# Redesigning a minibinder against a molybdopterin synthase subunit

The target was the sulfur carrier subunit of molybdopterin synthase from a candidate-phylum bacterium, a small protein that supplies sulfur for molybdenum cofactor synthesis. Its binding site was a largely nonpolar strand surface bordered by loops and a charged helical segment.

Target sequence: MTVTVTFFADLRRFLPRGVDGPQRYTLREQATVDDLLTVIGVAQDADVTIAVNGEQAARETSLHDGADVMLLSPMEGGAAAEGEATTSIKGGA

Starting 66-residue minibinder: STLREDLMELVRNTVSDLKELARRAKEFAKKGEYKKAKILMEFARGVLPSAKAEFIRILKRHAANQ

The structures and binding effects described here came from a structure prediction model, so they are plausible estimates and were never measured.

Two binder helices lay across the site. On helix 1, D17 reached target F8, A9 and R12, while R24 paired with target D68. Binder L21, along with L40 and F43 on helix 2, covered a nonpolar patch that included target F8, M70 and L72. Each step made one or more replacements in the parent, meaning the best design so far.

## Polar contacts around target A9 and R12

Step 1 combined D17N and F28M on helix 1, and predicted affinity fell sharply. In the parent, D17 had rested against target F8, hydrogen-bonded to the backbone of target A9 and formed a salt bridge with target R12, while binder F28 lay against target G54. The variant could not be placed reliably. Neutral asparagine cannot form that salt bridge, but either replacement may have contributed.

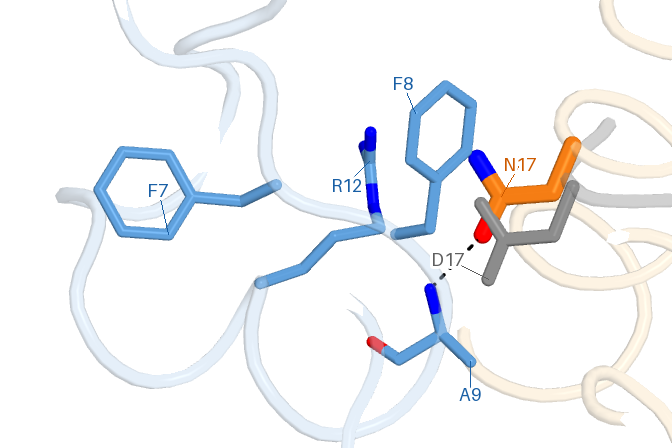
Binder D17N beside target F8, A9 and R12, with the old side chain in gray, the new one in orange and target residues in blue. Here and below, any dashes link polar atoms that lie close in one sampled model; the description keeps to bonds found in a majority of the models.

Step 2 tried D17S alone, which was predicted to weaken binding greatly. Serine kept the contact with target F8 and the hydrogen bond to A9, but lost the salt bridge to R12. The binder shifted, and its S50 and R57 lost their bonds to target D10. A small polar group was apparently no substitute for a negative charge here.

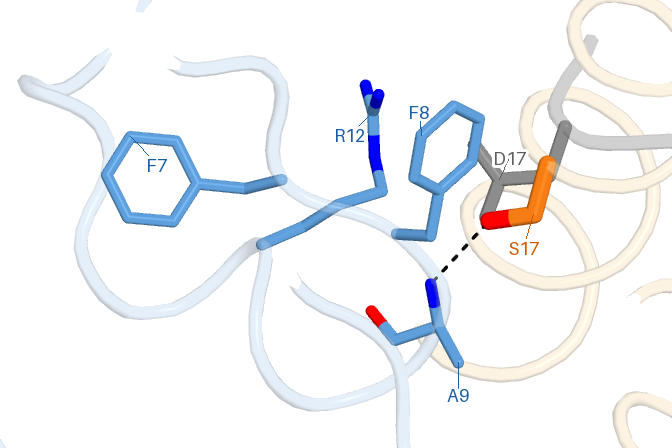
Binder D17S beside target F8, A9 and R12.

Step 3, N13W with S50R, was predicted to bind much more weakly. Tryptophan still touched target R12 but lacked the asparagine's hydrogen bond. Serine had hydrogen-bonded to target D10 and S73, whereas the longer arginine spread over target A9 and L72 through M75, bonding to S73 and P74. The binder moved, and its L21 left target L72. New contacts at the rim may have come at the expense of the central fit.

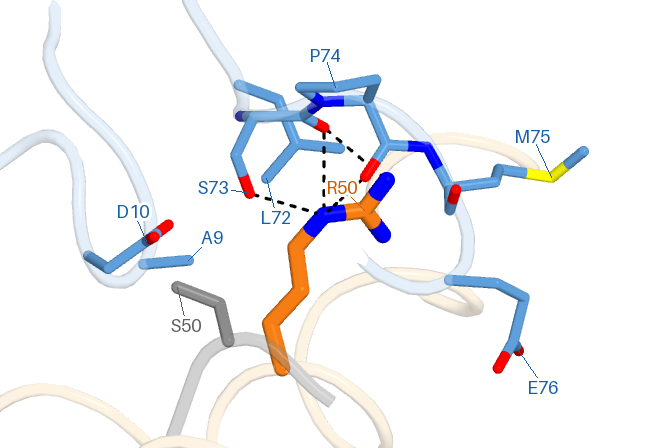
Binder S50R with target A9, D10 and L72 through E76.

## Helix 2 beyond the contact patch

Step 4 introduced A63K near the binder's C-terminus, and predicted affinity was essentially unchanged. Neither side chain made steady contact with the target, so the added charge had no evident partner. Binder L21 lost its contact with target L72, and the parent was retained.

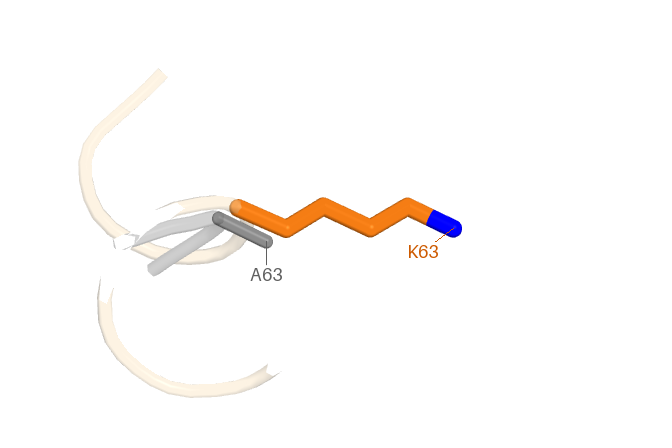
Binder A63K, with the old binder laid onto the new pose and no target residue near enough to draw.

In step 5, I56L was expected neither to help nor to hurt. These similar nonpolar residues both lacked a lasting target contact. Binder L21 again left target L72, and binder S50 lost its hydrogen bond to the backbone of target D10, suggesting that both interactions were dispensable. The replacement was not kept.

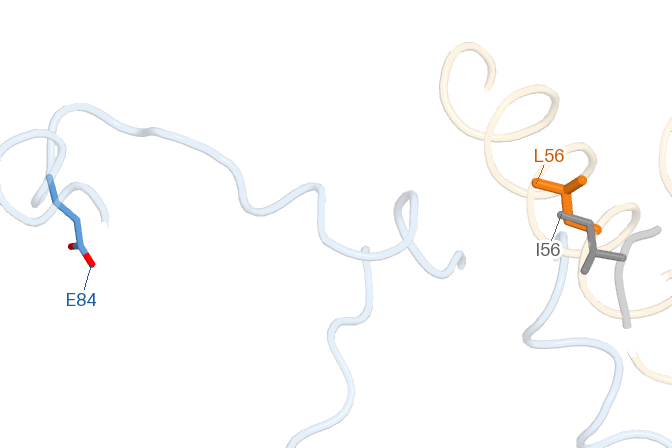
Binder I56L with target E84.

Step 6, K52Y, was predicted to diminish binding. Neither lysine nor tyrosine engaged the target steadily, although binder F43 lost contact with target Q56. The contacts offered no clear explanation for the decline.

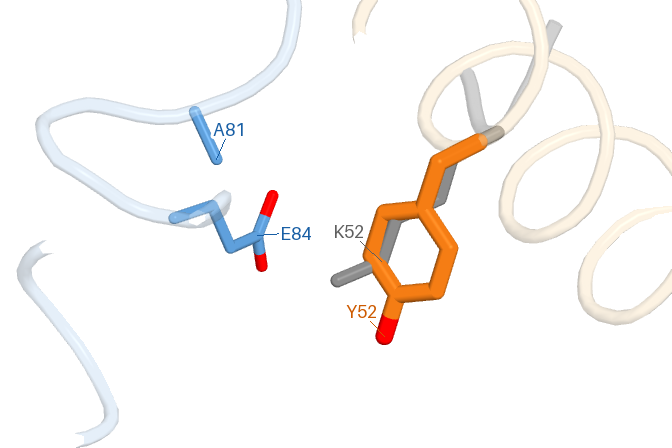
Binder K52Y with target A81 and E84.

## The nonpolar strand surface and its neighbors

Step 7 paired L21A with F43Y, and predicted affinity dropped steeply. Leucine had covered target F8 and L72, whereas alanine only grazed F8. Phenylalanine had sat against target T49, A51, Q56 and L72. In a shifted pose, tyrosine kept T49 and L72, reached M75 and hydrogen-bonded to Q56, but left A51. Lost nonpolar coverage and the need to accommodate a hydroxyl were both plausible costs that this pairing could not separate.

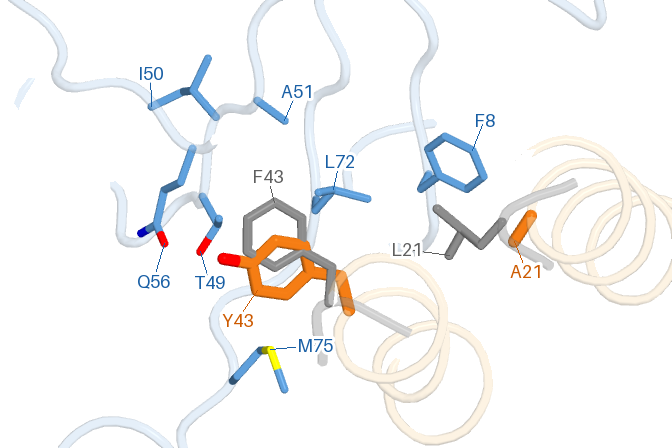
Binder F43Y and L21A with target F8, T49, A51, Q56, L72 and M75.

Step 8 made L40M, which was predicted to strengthen binding. Leucine had touched target M70, and methionine reached target G54 as well. As the binder resettled, its F43 left target Q56 and gained I50, M70 and L71, while its L21 left target L72. The longer, unbranched side chain probably let helix 2 fit more snugly against the strands. The L40M design became the parent.

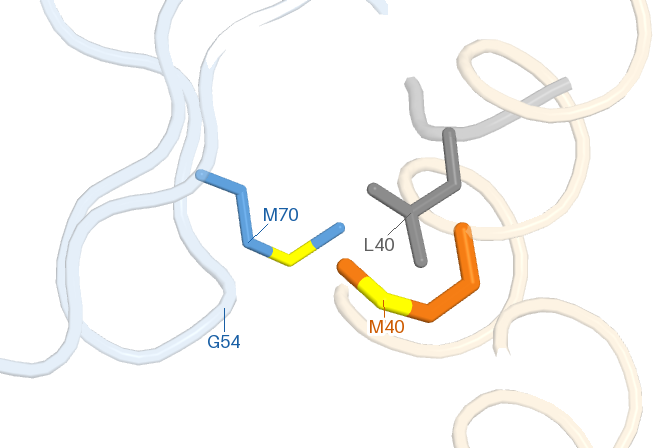
Binder L40M with target G54 and M70.

Step 9 added D17A and E42R to that parent, a pair expected to hurt binding badly. Alanine still touched target F8 but could make neither the hydrogen bond to A9 nor the salt bridge to R12. Binder position 42 had no steady partner before or after, and binder F43 lost target L71. Given the D17S result, the missing carboxylate was the likelier cause, though E42R was not tested alone.

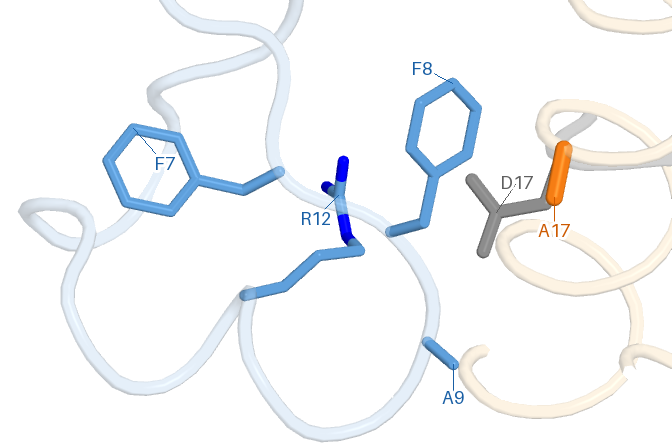
Binder D17A beside target F8, A9 and R12.

With F43P in step 10, predicted affinity fell far below the parent's. The aromatic ring had spanned target F8, T49 through A51 and M70 through L72. Proline touched only L72, and the binder shifted. Besides offering much less surface, proline lacks the backbone NH used in helical hydrogen bonds, so it may also have distorted helix 2.

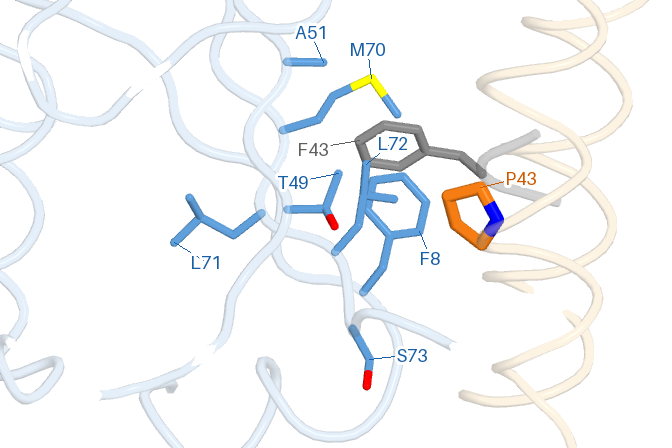
Binder F43P with target F8, T49, A51, M70 and L72.

Step 11, E42Q, left predicted binding about the same and was not carried forward. Neither glutamate nor its neutral counterpart held a target contact. Binder P49 picked up a contact with target M75, without evident benefit.

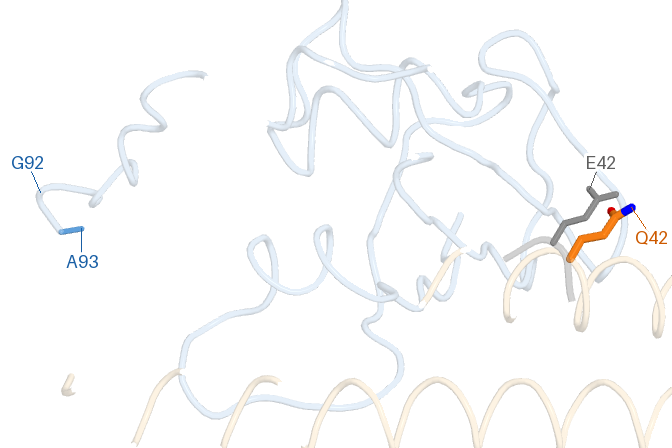
Binder E42Q with target G92 and A93.

Step 12 combined E42A and F43D, and was predicted to diminish binding severely. Binder position 42 remained unengaged. The pose changed, and aspartate kept only target L72 from the ring's broad footprint. Moving a carboxylate from water onto a nonpolar surface is costly, which, together with the lost packing, made F43D the more likely culprit.

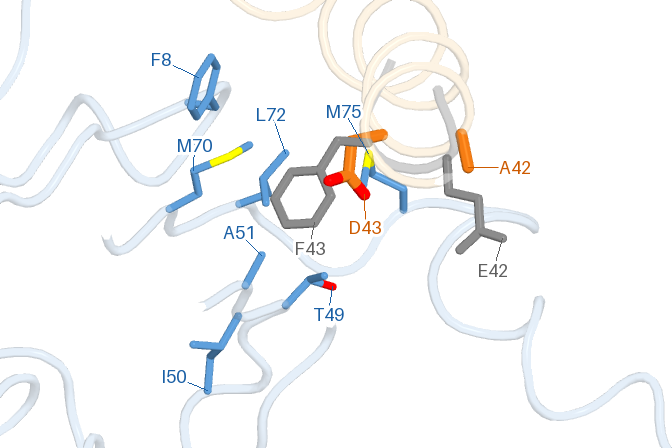
Binder F43D and E42A with target F8, T49, A51, M70 and L72.

## The polar rim and adjoining positions

In step 13, R24N and V47R together were predicted to weaken binding greatly. Binder R24 had hydrogen-bonded to target T6, formed a salt bridge with D68 and leaned on M70, while binder V47 had lightly brushed target A9 and L72. No dependable pose emerged for the variant. Asparagine lacks arginine's reach and charge, and a bulky cation at position 47 could have crowded the nonpolar patch, so either might have been responsible.

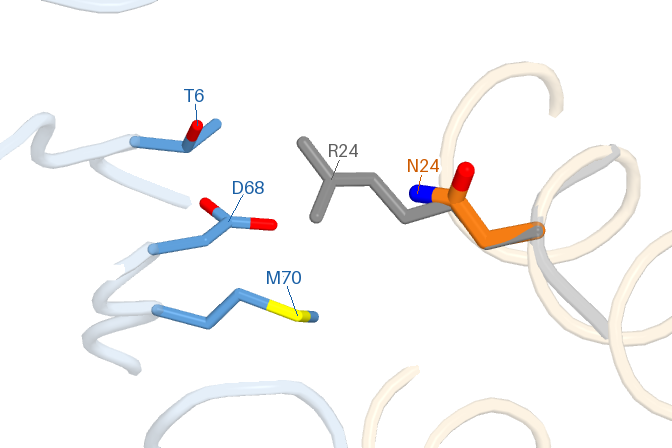
Binder R24N with target T6, D68 and M70, the variant laid onto the parent's pose.

Step 14 brought S50D and R57Y, and predicted affinity held roughly level. Aspartate gave up serine's hydrogen bond to the backbone of target D10, touched A9 and D10, and bonded to S73, while bringing its negative charge close to that of D10. Tyrosine lay against target E82, giving up arginine's salt bridge to D10 but also removing a positive charge near target R13. Gains and losses may have cancelled, and the parent stayed.

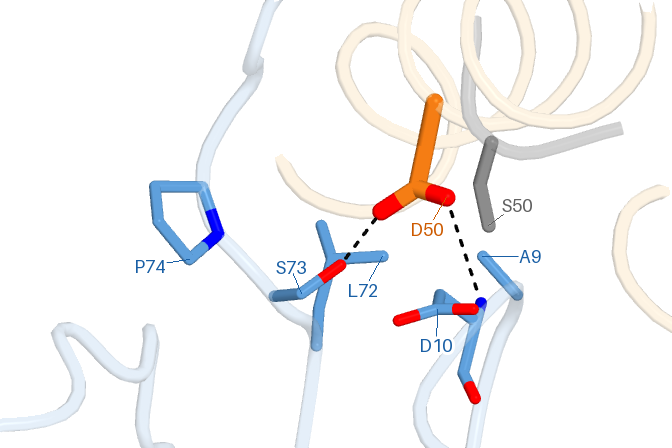
Binder S50D with target A9, D10, L72, S73 and P74.

Step 15, E42S, made no appreciable difference to predicted binding and was set aside. Like glutamate, the smaller serine found no steady partner on the target.

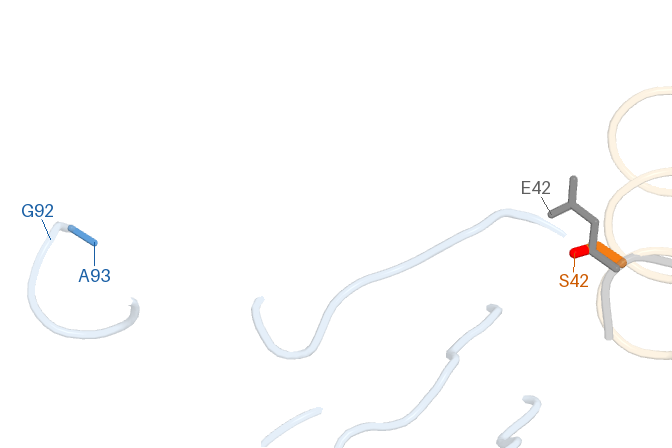
Binder E42S with target G92 and A93.

The step 16 variant, carrying D17R and L21E, was predicted to bind far more weakly. It could not be positioned with confidence, so any explanation rested on the parent's geometry. Arginine would have put a positive charge where aspartate had paired with target R12, and glutamate a negative charge where leucine had covered target F8. Both were plausible mismatches.

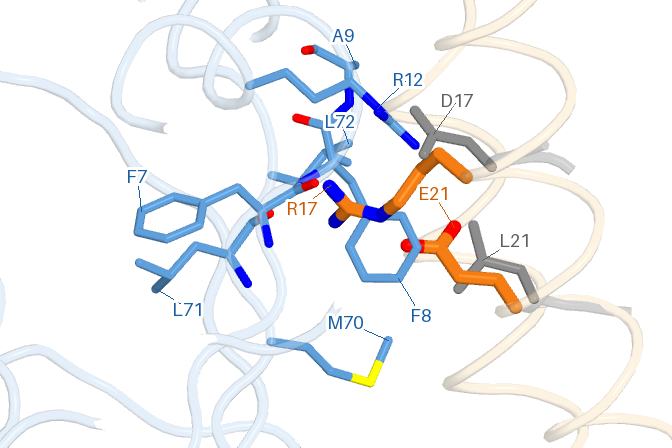
Binder D17R and L21E with target F8, A9, R12, M70 and L72, the variant laid onto the parent's pose.

After E42D in step 17, predicted affinity stayed about where it was, and the parent was kept. The shorter acid, like the original, made no lasting target contact. Together with the glutamine and serine results, this suggested that binder position 42 was tolerant, despite sitting next to F43.

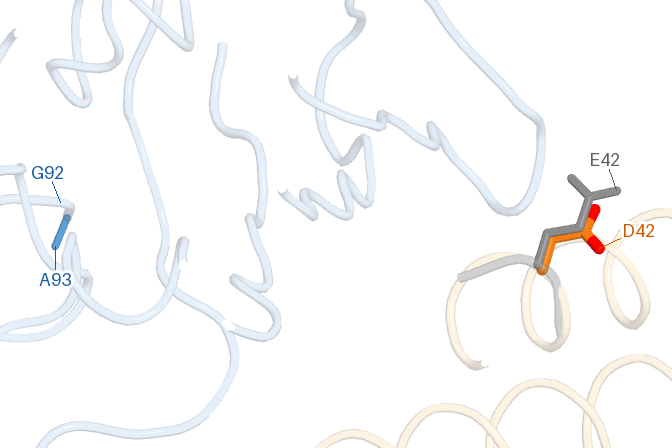
Binder E42D with target G92 and A93.

Step 18 combined I39T and P49K, and the design was predicted to bind more tightly. Isoleucine had skimmed target A51, G54 and Q56, and threonine did the same while also brushing E55. Neither residue at binder position 49 contacted the target steadily. Elsewhere, binder V47 settled against target F8, and binder S50 lost its hydrogen bond to target D10. Threonine may have suited the polar edge, and removing proline may have made helix 2 more regular, but neither replacement was tested alone. Both were kept.

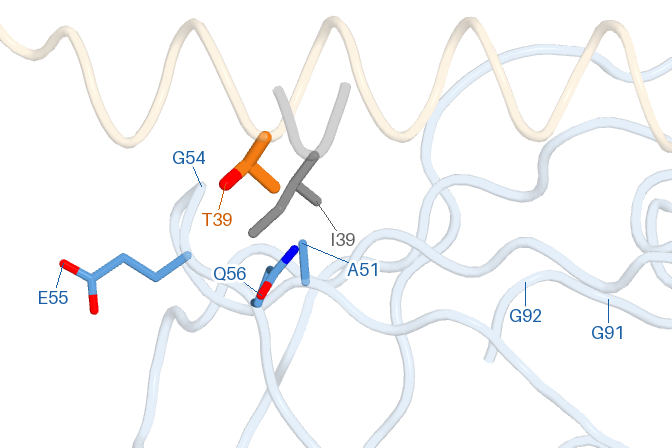
Binder I39T with target A51, G54, E55 and Q56.

## The whole interface

The best design overall carried I39T, L40M and P49K. It was predicted to bind far more tightly than the starting design, with a confidently modelled interface.

Final sequence: STLREDLMELVRNTVSDLKELARRAKEFAKKGEYKKAKTMMEFARGVLKSAKAEFIRILKRHAANQ

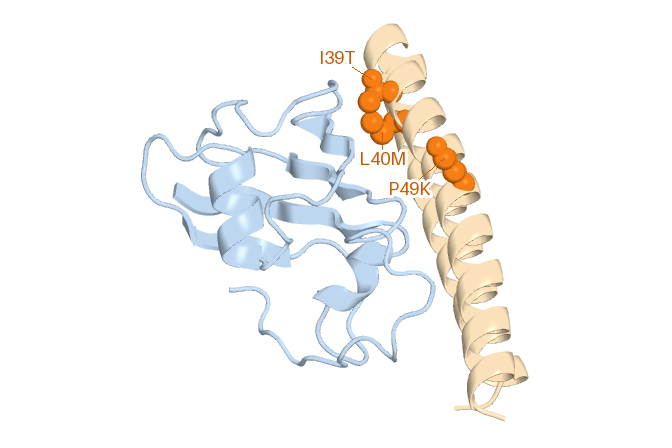
The final complex, with the target in pale blue, the binder in pale orange and side chains that differ from the start as orange spheres.

The predictions favored a nonpolar center on the binder. Phenylalanine at position 43 covered the target's strands, and flexible methionine at 40 suited target G54 and M70 better than leucine did. Binder L21 and V47 lay against target F8.

Around that center, the favored designs kept complementary charges. The clearest case was aspartate at binder position 17, which engaged target R12 and the backbone of A9. Binder R24 supplied a long, positive side chain for target T6 and D68, although it was only ever changed in a pair. At the margins, the predictions favored T39 and K49 together, and tolerated the single replacements tried at binder positions 42, 56 and 63.

The predictions argued against removing the charge at binder position 17, replacing the ring at 43 with proline, or placing tyrosine at 52. On the less direct evidence of paired replacements, they also disfavored shrinking L21, adding a hydroxyl to F43, enlarging N13 and S50, and putting charges at binder positions 21, 43 or 47, over the target's nonpolar patch.